Problem Set: Fitting a Nanobody to a DUF3168 Domain-Containing Protein

The target is a DUF3168 domain-containing protein from Sphingomonadaceae, possibly one domain of it: MIAQAPIVARLLAAGFNHAEGVLEFAGLSEAPRVSPALFVVPERESAGANTLGAGAVDQKITEIFNVVVVVRTERRPGAVNEALGEAIGAVETALAGWMHPDASSHCQIAGGRLLSTDGQRVAWAMSFSVSRHFRKVSQ
The starting binder is a nanobody, numbered, like the target, sequentially along the chain shown: EVQLVESGGGLVQTGDSLRLSCAASGSFYSLFDRAWFRQAPGKQRELVARVNLFGDTKYADFAKVRFTISRDTAKQTVYLQMSSLRPEDTAVYYCAVVYDDTDYWGQGTQVTVSS

In silico complex, binder last:
């Protein structure tokens, strides 16, 4: 699994005031008041077929991770939609086409979906895909 | 693949309390709405309680007063605190991740309430 720290660093460098990895996730009820707030969450890996024989391995690993975007407003629902759209655009600009140091492919947009809303906050998941290789010679 | 493991079921007496736990494998699927359902013998599975990522809850009418759903996002775990248990609460309790049009279910944990 690719490291989350370079993803977090890329998002902070893009000007977001809050980004963190999921492994230290403390729950959204305890999240900072900063909006937008970003959370990097791994989803899954899938392996392609082994292209080697005789106990040696070379497999392409496709990894899906998500950036969960949480936006809030205390005033009106339309402002939440605008803030969400701006945050989504900025995340896309920061990550689409970017090469993660552990990856062998550029980061690609894989989708997006609503996770939750409570009328004043929206959590939206932005999915991204990267590939890497696992290689091992036979002993 | 998300895996859900329920625990905390058992045999108790009328008026007792139990806490059910459900651990989810993987951080991503634990961020969706989490729910408890139950199924008594010969009956359809029914919602007990549901909680979203922000902590908003919904309860079935029979559960509103006696049961409390909660989540610990850091442990990827959801709980069902059941109080004042009655024989009619006897069922297999399933936890679920409510994901789009497809729910993911655990194997269930048996709760049996004797008089």
């Amino acid at each position: 699994m690719i490291a989350q720290a370079p993803i977090v660093a890329r998002l902070l460098a893009a000007g977001f005031n809050h980004a963190e990895g999921v492994l230290e996730f403390a729950g959204l009820s305890e999240a900072p008041r900063v909006s937008p707030a970003l959370f990097v969450v791994p989803e899954r890996e899938s392996a392609g077929a082994n292209t080697l024989g005789a106990g040696a391995v070379d497999q392409k690993i496709t990894e899906i991770f998500n950036v969960v975007v949480v936006v809030r407003t205390e005033r009106r629902p339309g402002a939440v939609n605008e803030a969400l759209g701006e945050a989504i655009g900025a995340v896309e600009t920061a990550l689409a086409g970017w090469m993660h140091p552990d990856a062998s492919s550029h980061c690609q947009i894989a989708g997006g979906r609503l996770l939750s809303t409570d009328g004043q906050r929206v959590a939206w998941a932005m999915s991204f895909s990267v590939s890497r290789h696992f290689r091992k010679v036979s002993q | 693949e998300v895996q859900l493991v329920e625990s905390g079921g058992g045999l108790v007496q009328t008026g007792d309390s139990l806490r059910l736990s459900c651990a989810a494998s993987g951080s991503f699927y634990s961020l969706f709405d989490r729910a408890w359902f139950r199924q008594a013998p010969g009956k359809q599975r029914e919602l007990v309680a549901r909680v979203n990522l922000f902590g908003d809850t919904k309860y079935a009418d029979f559960a509103k007063v006696r049961f409390t759903i909660s989540r610990d996002t850091a442990k990827q775990t959801v709980y069902l605190q059941m109080s004042s248990l009655r024989p009619e609460d006897t069922a297999v309790y399933y936890c679920a991740v409510v994901y789009d049009d497809t729910d993911y279910w655990g194997q269930g944990t048996q709760v049996t309430v004797s008089s």
Everything below, structures and outcomes alike, is computed prediction; no assay result is reported.

Round 1. Problem: The running best is the starting nanobody. Two mutations are made together, Phe54Asp + Tyr99Asn. In the binder's CDR2, Phe54 packs against target residues Leu28, Ser116, Thr117, Asp118 and Arg121. In CDR3, Tyr99 packs against target Arg113. What is the predicted binding outcome of Phe54Asp + Tyr99Asn?
Solution: A large reduction is predicted, so the starting nanobody remains the running best. The model no longer places the binder confidently, which leaves no new contacts to read. A likely factor is that Asp54 swaps a broad aromatic surface for a small charged group, with the target's own Asp118 close by. Since the two mutations arrive together, their shares of the loss can't be separated.

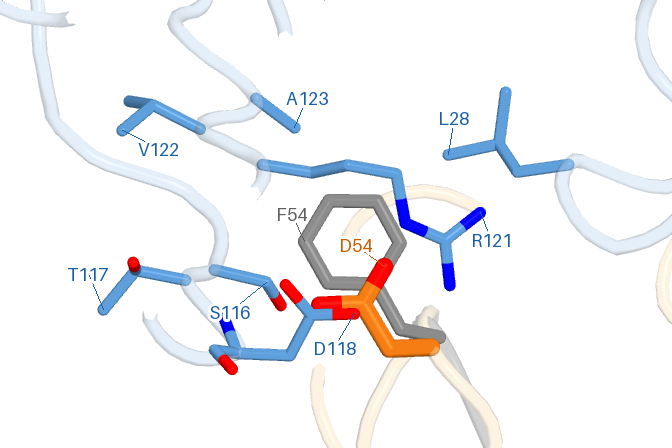
Close-up of Phe54Asp laid onto the earlier design's pose, with the old side chain in gray, the new one in orange and target residues including Leu28, Ser116, Asp118 and Arg121 in blue. Each close-up shows one of several predicted models, with close polar atoms joined by dashes; the text goes by what most predictions agree on, which may be fewer bonds.

Round 2. Problem: Three mutations are applied to the starting nanobody: Ser27Glu + Phe32Val + Tyr99Leu. In CDR1, Ser27 makes only slight contact with target Val22 and Val41, while Phe32 packs on Arg113 and Leu115. Tyr99 in CDR3 also lies against Arg113. Rate the trio as a modification to the binder's predicted binding.
Solution: Harmful, most likely, and by a wide margin; the running best stays as it is. The predicted placement is lost, so nothing can be said of how the new side chains sit. One plausible reason is that Val32 and Leu99 both give up aromatic rings that rest on Arg113, though Glu27 may contribute as well.

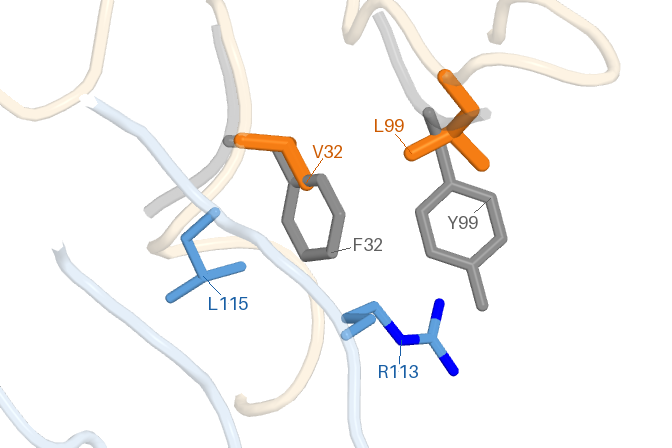
Close-up of Phe32Val and Tyr99Leu laid onto the earlier design's pose, with target Arg113 and Leu115.

Round 3. Problem: The starting nanobody now receives Phe28Trp + Asp56Gln. Phe28, in CDR1, packs on target Val41, Glu43 and Asn66. Asp56, in CDR2, sits close to target Asp118, so two negative charges face each other. Can the Phe28Trp + Asp56Gln variant out-bind the running best, as predicted?
Solution: Yes, it is predicted to, by a clear step, and it becomes the new running best. Trp28 keeps all of Phe28's contacts and adds Ala125, while Gln56 now packs on Asp118. Elsewhere, Leu31 gains Leu115 and Phe54 gains Val70, but Tyr29 loses its hydrogen bond to Glu43. The likely reason is a larger aromatic surface combined with relief of the like-charge clash; the pair doesn't show which matters more.

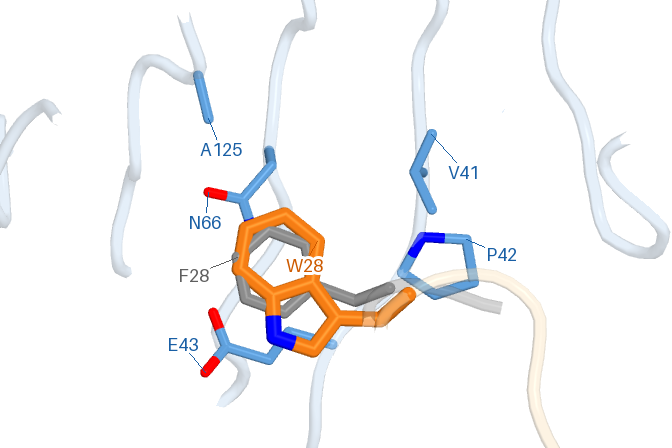
Close-up of Phe28Trp with target residues Val41, Pro42, Glu43, Asn66 and Ala125.

Round 4. Problem: Working from the design with Trp28 and Gln56, the next change is Gln56Glu + Asp100Ser. Gln56 packs on target Asp118, and Asp100, in CDR3, packs on target Arg113. Is the predicted interaction with the target likely to be reinforced by these two mutations?
Solution: No, it is likely undermined, and severely; the mutations are dropped. The model finds no dependable placement for the variant. Glu56 probably hurts by returning a negative charge to the neighborhood of Asp118. That can't be the whole account, because the starting nanobody carries Asp56 and is still placed, so Ser100 or the combination may also matter.

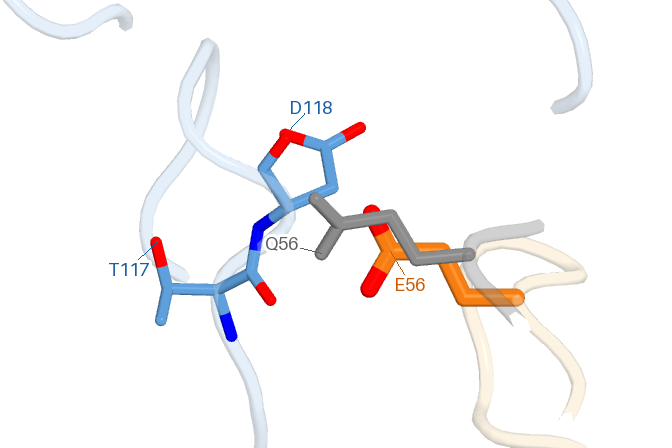
Close-up of Gln56Glu with target residues Thr117 and Asp118.

Round 5. Problem: Three mutations are made to the running best: Ser27Thr + Tyr99Asp + Asp100Gly. Ser27 hydrogen-bonds through its side chain to the backbone of target Leu23. Tyr99 and Asp100 both pack on target Arg113. What is the predicted binding outcome of Ser27Thr + Tyr99Asp + Asp100Gly?
Solution: An improvement is predicted, a clear one, and all three mutations are carried forward in a new running best. Thr27 now packs on Val41. Asp99 forms a salt bridge with Arg113, and its backbone hydrogen-bonds to the same residue. Gly100 has no steady contact with the target, and Leu31 loses its contact with Leu115. The likeliest gain is the pairing of opposite charges at Arg113, although the three mutations are not tested apart.

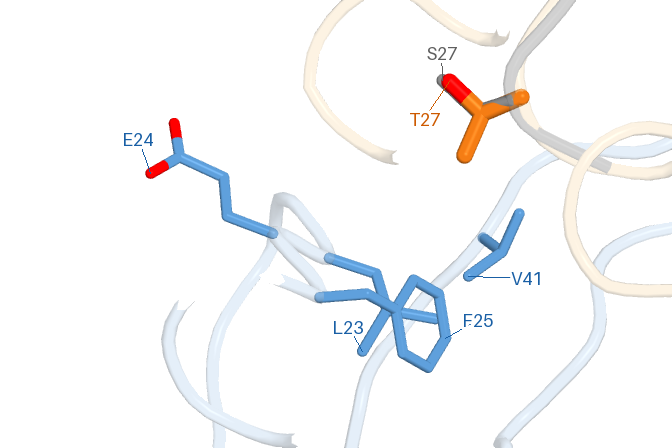
Close-up of Ser27Thr with target residues Leu23, Glu24, Phe25 and Val41.

Round 6. Problem: The running best, now with Thr27, Trp28, Gln56, Asp99 and Gly100, takes on Asn52Asp + Leu53Phe in CDR2. Asn52 packs on target Ser116, and its side chain hydrogen-bonds to the backbone of Thr117. Leu53 hydrogen-bonds to Ser116 through its own backbone. Rate this pair as a modification to the binder's predicted binding.
Solution: Harmful, most likely, with a large predicted loss, so the running best is unchanged. No trustworthy contacts remain to compare. Asp52 introduces a negative charge where a neutral amide had been, which may disturb the fit near Thr117. The role of Phe53 is unclear, since the bond at that position belongs to the backbone rather than the side chain.

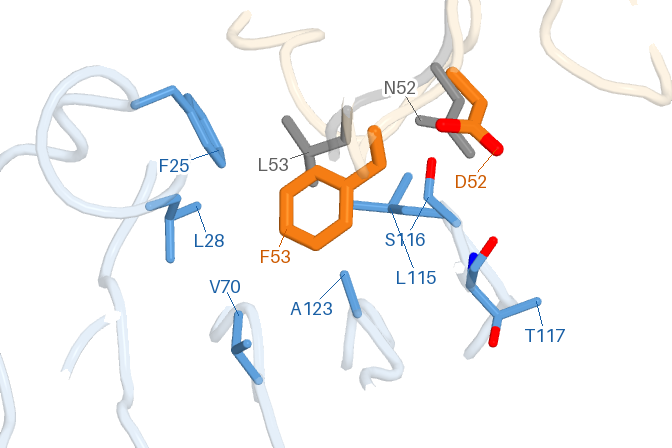
Close-up of Leu53Phe and Asn52Asp laid onto the earlier design's pose, with target residues including Leu28, Ser116, Thr117 and Ala123.

Round 7. Problem: Two CDR1 residues change in the running best, Tyr29Phe + Asp33Asn. Tyr29 only grazes target Glu43, and Asp33 has equally light contact with target Leu115 and Ser116. Can the Tyr29Phe + Asp33Asn variant out-bind the running best, as predicted?
Solution: No, it is predicted to fall far short, and the running best stands. Its placement on the target becomes unreliable. The first mutation removes a hydroxyl and the second a negative charge, both modest changes in size. Such light contacts don't explain so large a loss, and the cause is best left open.

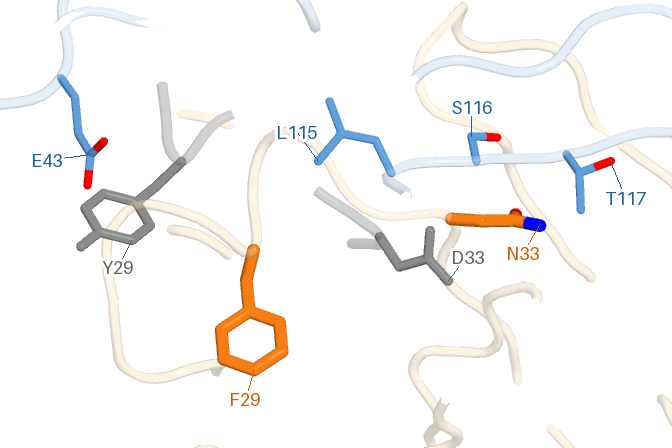
Close-up of Asp33Asn and Tyr29Phe with target residues Glu43, Leu115, Ser116 and Thr117.

Round 8. Problem: The running best is given Trp28Leu + Gln56Asn. Trp28 packs on target Val41, Glu43, Asn66, Leu115 and Ala125, while Gln56 packs on target Asp118. Is the predicted interaction with the target likely to be reinforced by Trp28Leu + Gln56Asn?
Solution: No, it is likely undermined, again by a large amount, and neither mutation is kept. The model can't settle on a pose. Leu28 is hydrophobic but smaller than tryptophan and has no ring, so it probably covers less of this patch. Asn56 stays polar but is shorter than glutamine, and its part in the loss can't be isolated.

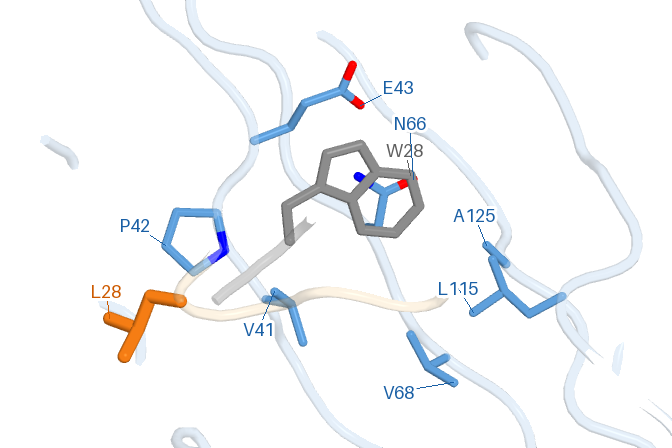
Close-up of Trp28Leu laid onto the earlier design's pose, with target residues including Val41, Glu43, Asn66, Leu115 and Ala125.

Round 9. Problem: The running best receives Leu53Val + Asp99Glu. The backbone of Leu53 hydrogen-bonds to target Ser116. Asp99 holds target Arg113 with both a salt bridge and a backbone hydrogen bond. What is the predicted binding outcome of Leu53Val + Asp99Glu?
Solution: A large reduction is predicted, and the running best keeps Leu53 and Asp99. The variant has no confident placement, so whether Glu99 still reaches Arg113 is unknown. Glutamate has the same charge as aspartate but a longer side chain, so the size of the acid may matter here as well as its charge. Val53 could equally be responsible.

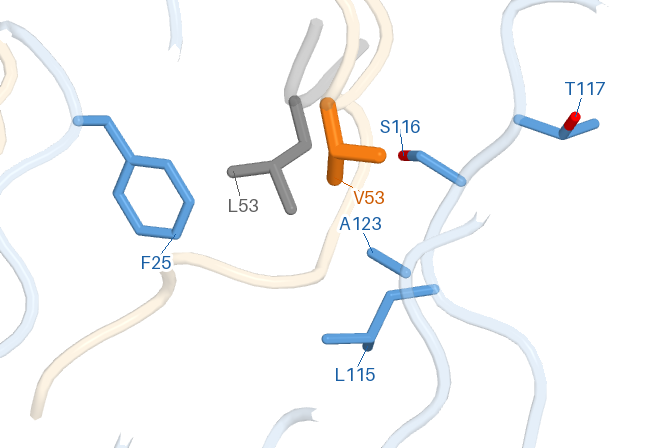
Close-up of Leu53Val laid onto the earlier design's pose, with target residues including Phe25, Ser116, Thr117 and Ala123.

Round 10. Problem: Three mutations enter the running best: Leu31Met + Leu53Tyr + Phe54Tyr. Leu31, in CDR1, packs on target Phe25 and Val41. Leu53 supplies its backbone hydrogen bond to Ser116. Phe54 packs widely, on target Val70, Ser116, Thr117, Asp118, Arg121, Val122 and Ala123. Rate the trio as a modification to the binder's predicted binding.
Solution: Harmful, most likely, and strongly so; the running best is retained. The predicted complex loses its definition. Tyr54 keeps the ring but adds a polar hydroxyl, which may suit the hydrophobic neighbors Val70, Val122 and Ala123 less well. With three positions altered at once, this remains a suggestion.

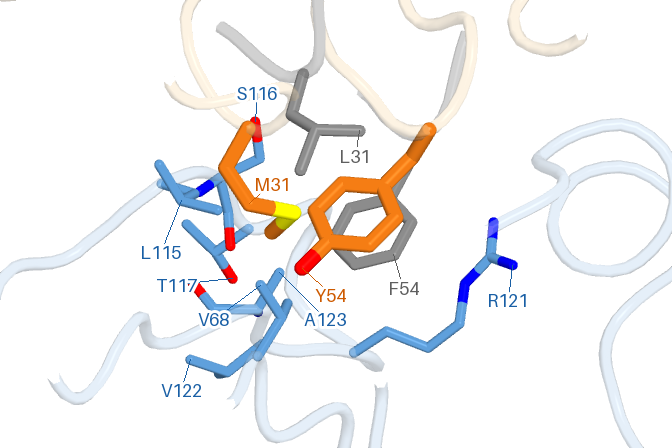
Close-up of Phe54Tyr and Leu31Met laid onto the earlier design's pose, with target residues including Ser116, Arg121, Val122 and Ala123.

Round 11. Problem: The next variant of the running best carries Trp28Gln + Leu31Phe + Phe54His. Trp28 covers target Val41, Glu43, Asn66, Leu115 and Ala125. Leu31 rests on Phe25 and Val41, and Phe54 spans the patch from Val70 to Ala123, including Asp118 and Arg121. Can this variant out-bind the running best, as predicted?
Solution: No, it is predicted to fall well short, and the running best carries on unchanged. No reliable contacts survive for any of the three positions. The probable reason is polarity: Gln28 and His54 replace two large hydrophobic aromatics that hold much of the interface. Phe31 remains hydrophobic, and its own effect is hidden by the others.

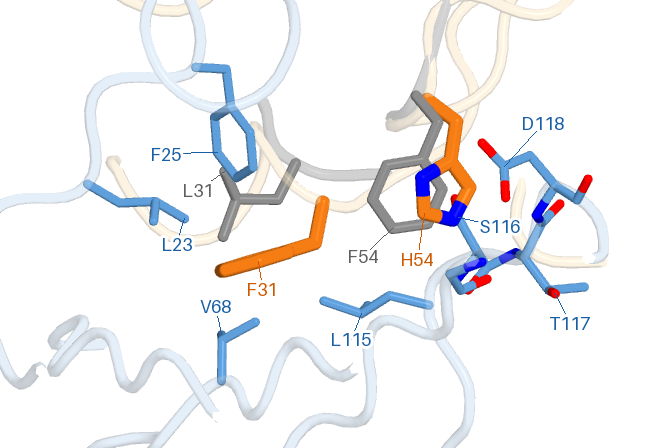
Close-up of Phe54His and Leu31Phe laid onto the earlier design's pose, with target residues including Phe25, Ser116, Asp118 and Arg121.

Round 12. Problem: The running best is altered by Tyr29Lys + Gln56Thr + Asp99Trp. Tyr29 lightly touches target Glu43, Gln56 packs on target Asp118, and Asp99 makes its salt bridge and backbone hydrogen bond with target Arg113. Is the predicted interaction with the target likely to be reinforced by these mutations?
Solution: No, it is likely undermined, with a large predicted loss, and the running best holds. The model offers no firm pose. Trp99 can't form a salt bridge with Arg113, which probably costs the binder one of its clearest polar contacts. Lys29 places a positive charge near the negative Glu43, but any benefit from that doesn't rescue the combination.

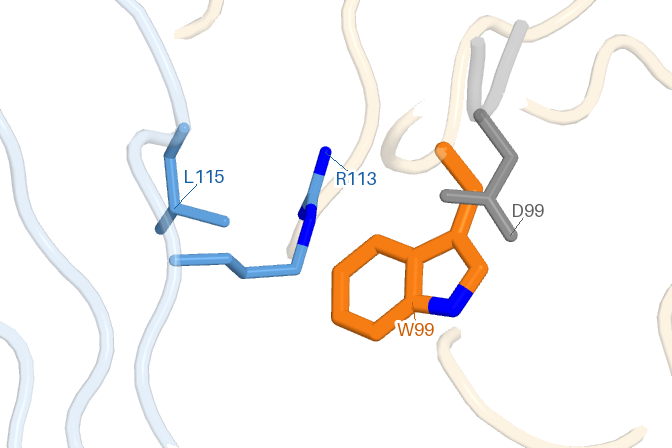
Close-up of Asp99Trp with target residues Arg113 and Leu115.

Round 13. Problem: Two mutations are introduced into the running best, Tyr29Ile + Gln56Met. Tyr29 has its light contact with target Glu43, and Gln56 lies against target Asp118. What is the predicted binding outcome of Tyr29Ile + Gln56Met?
Solution: A large reduction is predicted, so both original residues stay in the running best. The binder again lacks a settled position on the target. Met56 is similar in length to glutamine but lacks its polar amide, which may make it a poorer neighbor for the charged Asp118. Ile29 loses both ring and hydroxyl, and its share is unknown.

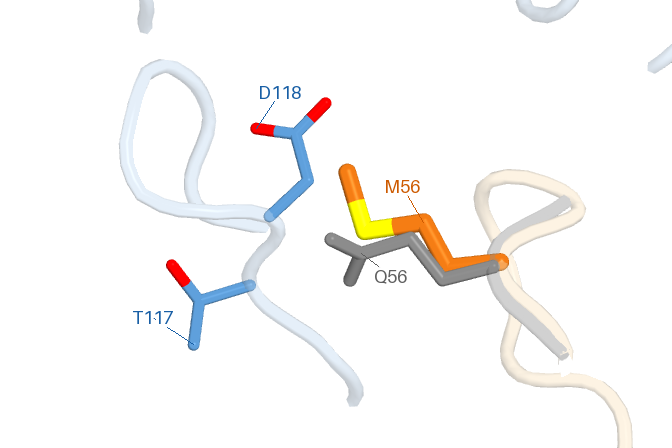
Close-up of Gln56Met laid onto the earlier design's pose, with target residues Thr117 and Asp118.

Round 14. Problem: The running best is changed by Leu31Lys + Leu53Thr. Leu31 packs on the hydrophobic target residues Phe25 and Val41, and the backbone of Leu53 hydrogen-bonds to target Ser116. Rate the pair as a modification to the binder's predicted binding.
Solution: Harmful, most likely, by a wide margin, and the running best is left alone. The predicted pose breaks down. Lys31 would bring a positive charge to a spot where leucine meets hydrophobic side chains, a likely mismatch. Thr53 is smaller and more polar than leucine, but nothing here separates its effect.

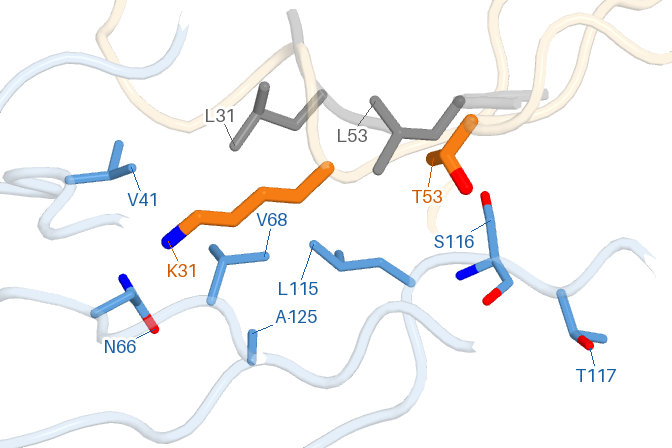
Close-up of Leu31Lys and Leu53Thr laid onto the earlier design's pose, with target residues including Val41, Asn66, Ser116 and Ala125.

Round 15. Problem: The running best takes three mutations, Trp28Phe + Leu31Ala + Asn52Gly. Trp28 packs on target Val41, Glu43, Asn66, Leu115 and Ala125; Leu31 packs on Phe25 and Val41; Asn52 packs on Ser116 and reaches the backbone of Thr117 with a side-chain hydrogen bond. Can the variant out-bind the running best, as predicted?
Solution: No, it falls short, though the predicted loss is plain rather than large; the running best remains. Here the pose holds. Phe28 keeps its predecessor's contacts and adds Arg113, while Ala31 retains only Phe25 and Gly52 merely brushes Ser116. Tyr29 gains a hydrogen bond to Glu43, and Asp33 and Gln56 each gain one to Ser116, but Asp99 loses its backbone bond to Arg113. The smaller side chains at 31 and 52 probably cost more than the new bonds return.

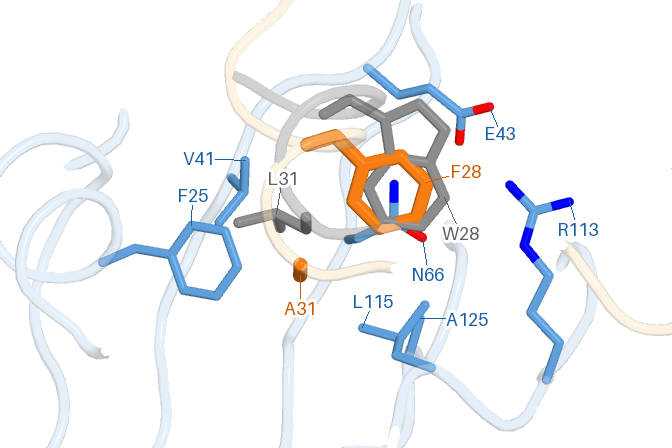
Close-up of Trp28Phe and Leu31Ala with target residues including Phe25, Val41, Asn66, Arg113 and Leu115.

Round 16. Problem: The running best is given Leu31Ile + Asp33Pro + Leu53Tyr. Leu31 packs on target Phe25 and Val41, Asp33 lightly touches target Leu115 and Ser116, and Leu53 contributes its backbone hydrogen bond to Ser116. Is the predicted interaction with the target likely to be reinforced by these mutations?
Solution: No, it is likely undermined, and heavily, so none of the three is adopted. The variant's position on the target is not resolved. Ile31 matches leucine in size and hydrophobicity, so loss of greasy character at that position is an unlikely cause. The contacts don't show whether Pro33, Tyr53 or the combination is to blame.

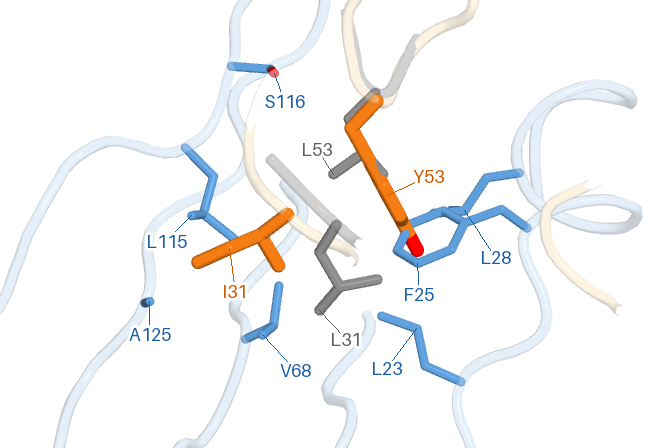
Close-up of Leu31Ile and Leu53Tyr laid onto the earlier design's pose, with target residues including Phe25, Leu28, Leu115 and Ser116.

Round 17. Problem: Two mutations are made to the running best, Leu53Phe + Asp99Asn. Leu53 hydrogen-bonds through its backbone to target Ser116, and Asp99 binds target Arg113 by a salt bridge and a backbone hydrogen bond. What is the predicted binding outcome of Leu53Phe + Asp99Asn?
Solution: A reduction is predicted, plain but not drastic, and the running best is kept. Phe53 packs on Leu28, Val70, Ser116 and Ala123, but the backbone bond to Ser116 is gone. Asn99 keeps its backbone bond to Arg113 without the salt bridge. Loss of the negative charge at 99 is a likely reason, and the extra packing at 53 evidently doesn't make up the difference.

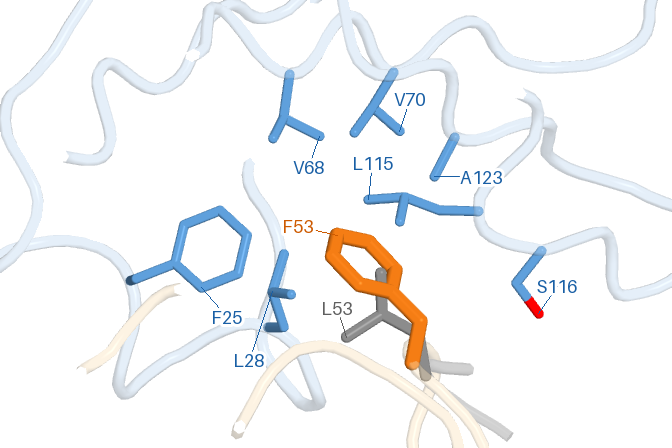
Close-up of Leu53Phe with target residues including Leu28, Val70, Ser116 and Ala123.

The overall best is the design from Round 5, which combines Ser27Thr, Phe28Trp, Asp56Gln, Tyr99Asp and Asp100Gly. It is predicted to bind far better than the starting nanobody, and its modelled interface is held with moderate confidence. Its sequence is: EVQLVESGGGLVQTGDSLRLSCAASGTWYSLFDRAWFRQAPGKQRELVARVNLFGQTKYADFAKVRFTISRDTAKQTVYLQMSSLRPEDTAVYYCAVVDGDTDYWGQGTQVTVSS

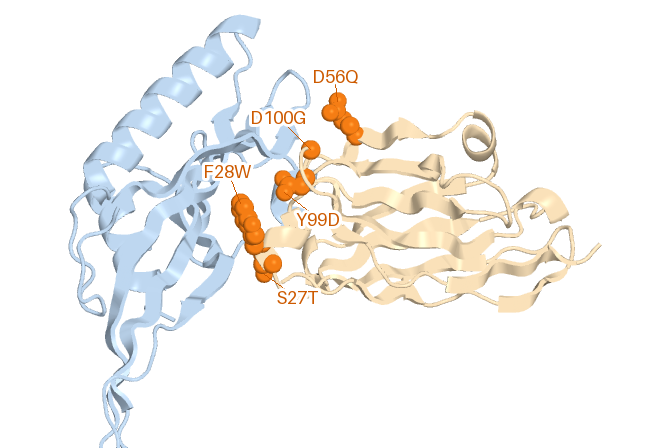
The whole final complex, with the target in pale blue, the binder in pale orange and the side chains that differ from the start as orange spheres.

What this target wants from a binder, as far as the predictions go, is a hydrophobic, largely aromatic face with a few well-placed polar contacts. At position 28 they favor tryptophan, spread over Val41, Glu43, Asn66, Leu115 and Ala125. Phenylalanine can occupy the same patch, whereas the variants with leucine or glutamine lose their pose. Position 54 favors phenylalanine; aspartate, tyrosine and histidine all appear in failing combinations. Phe32, against Arg113 and Leu115, and Leu31, against Phe25 and Val41, also look worth keeping, although neither is tested alone.

Near Asp118, the predictions favor a neutral, polar glutamine at position 56. An acid there invites repulsion, and asparagine, threonine and methionine fare no better in their combinations. Facing Arg113, they favor aspartate at 99, where opposite charges can pair; glutamate, asparagine and tryptophan all come with losses. Asn52 is best left able to hydrogen-bond to the backbone of Thr117, and Leu53 is best left as leucine, even though its recorded bond comes from the backbone and the reason for its preference is unclear.

Two cautions follow. Light contact doesn't mean freedom to change, since every set that alters Tyr29 or Asp33 is predicted to do worse. And because the mutations always come in groups, these preferences describe combinations more surely than single residues.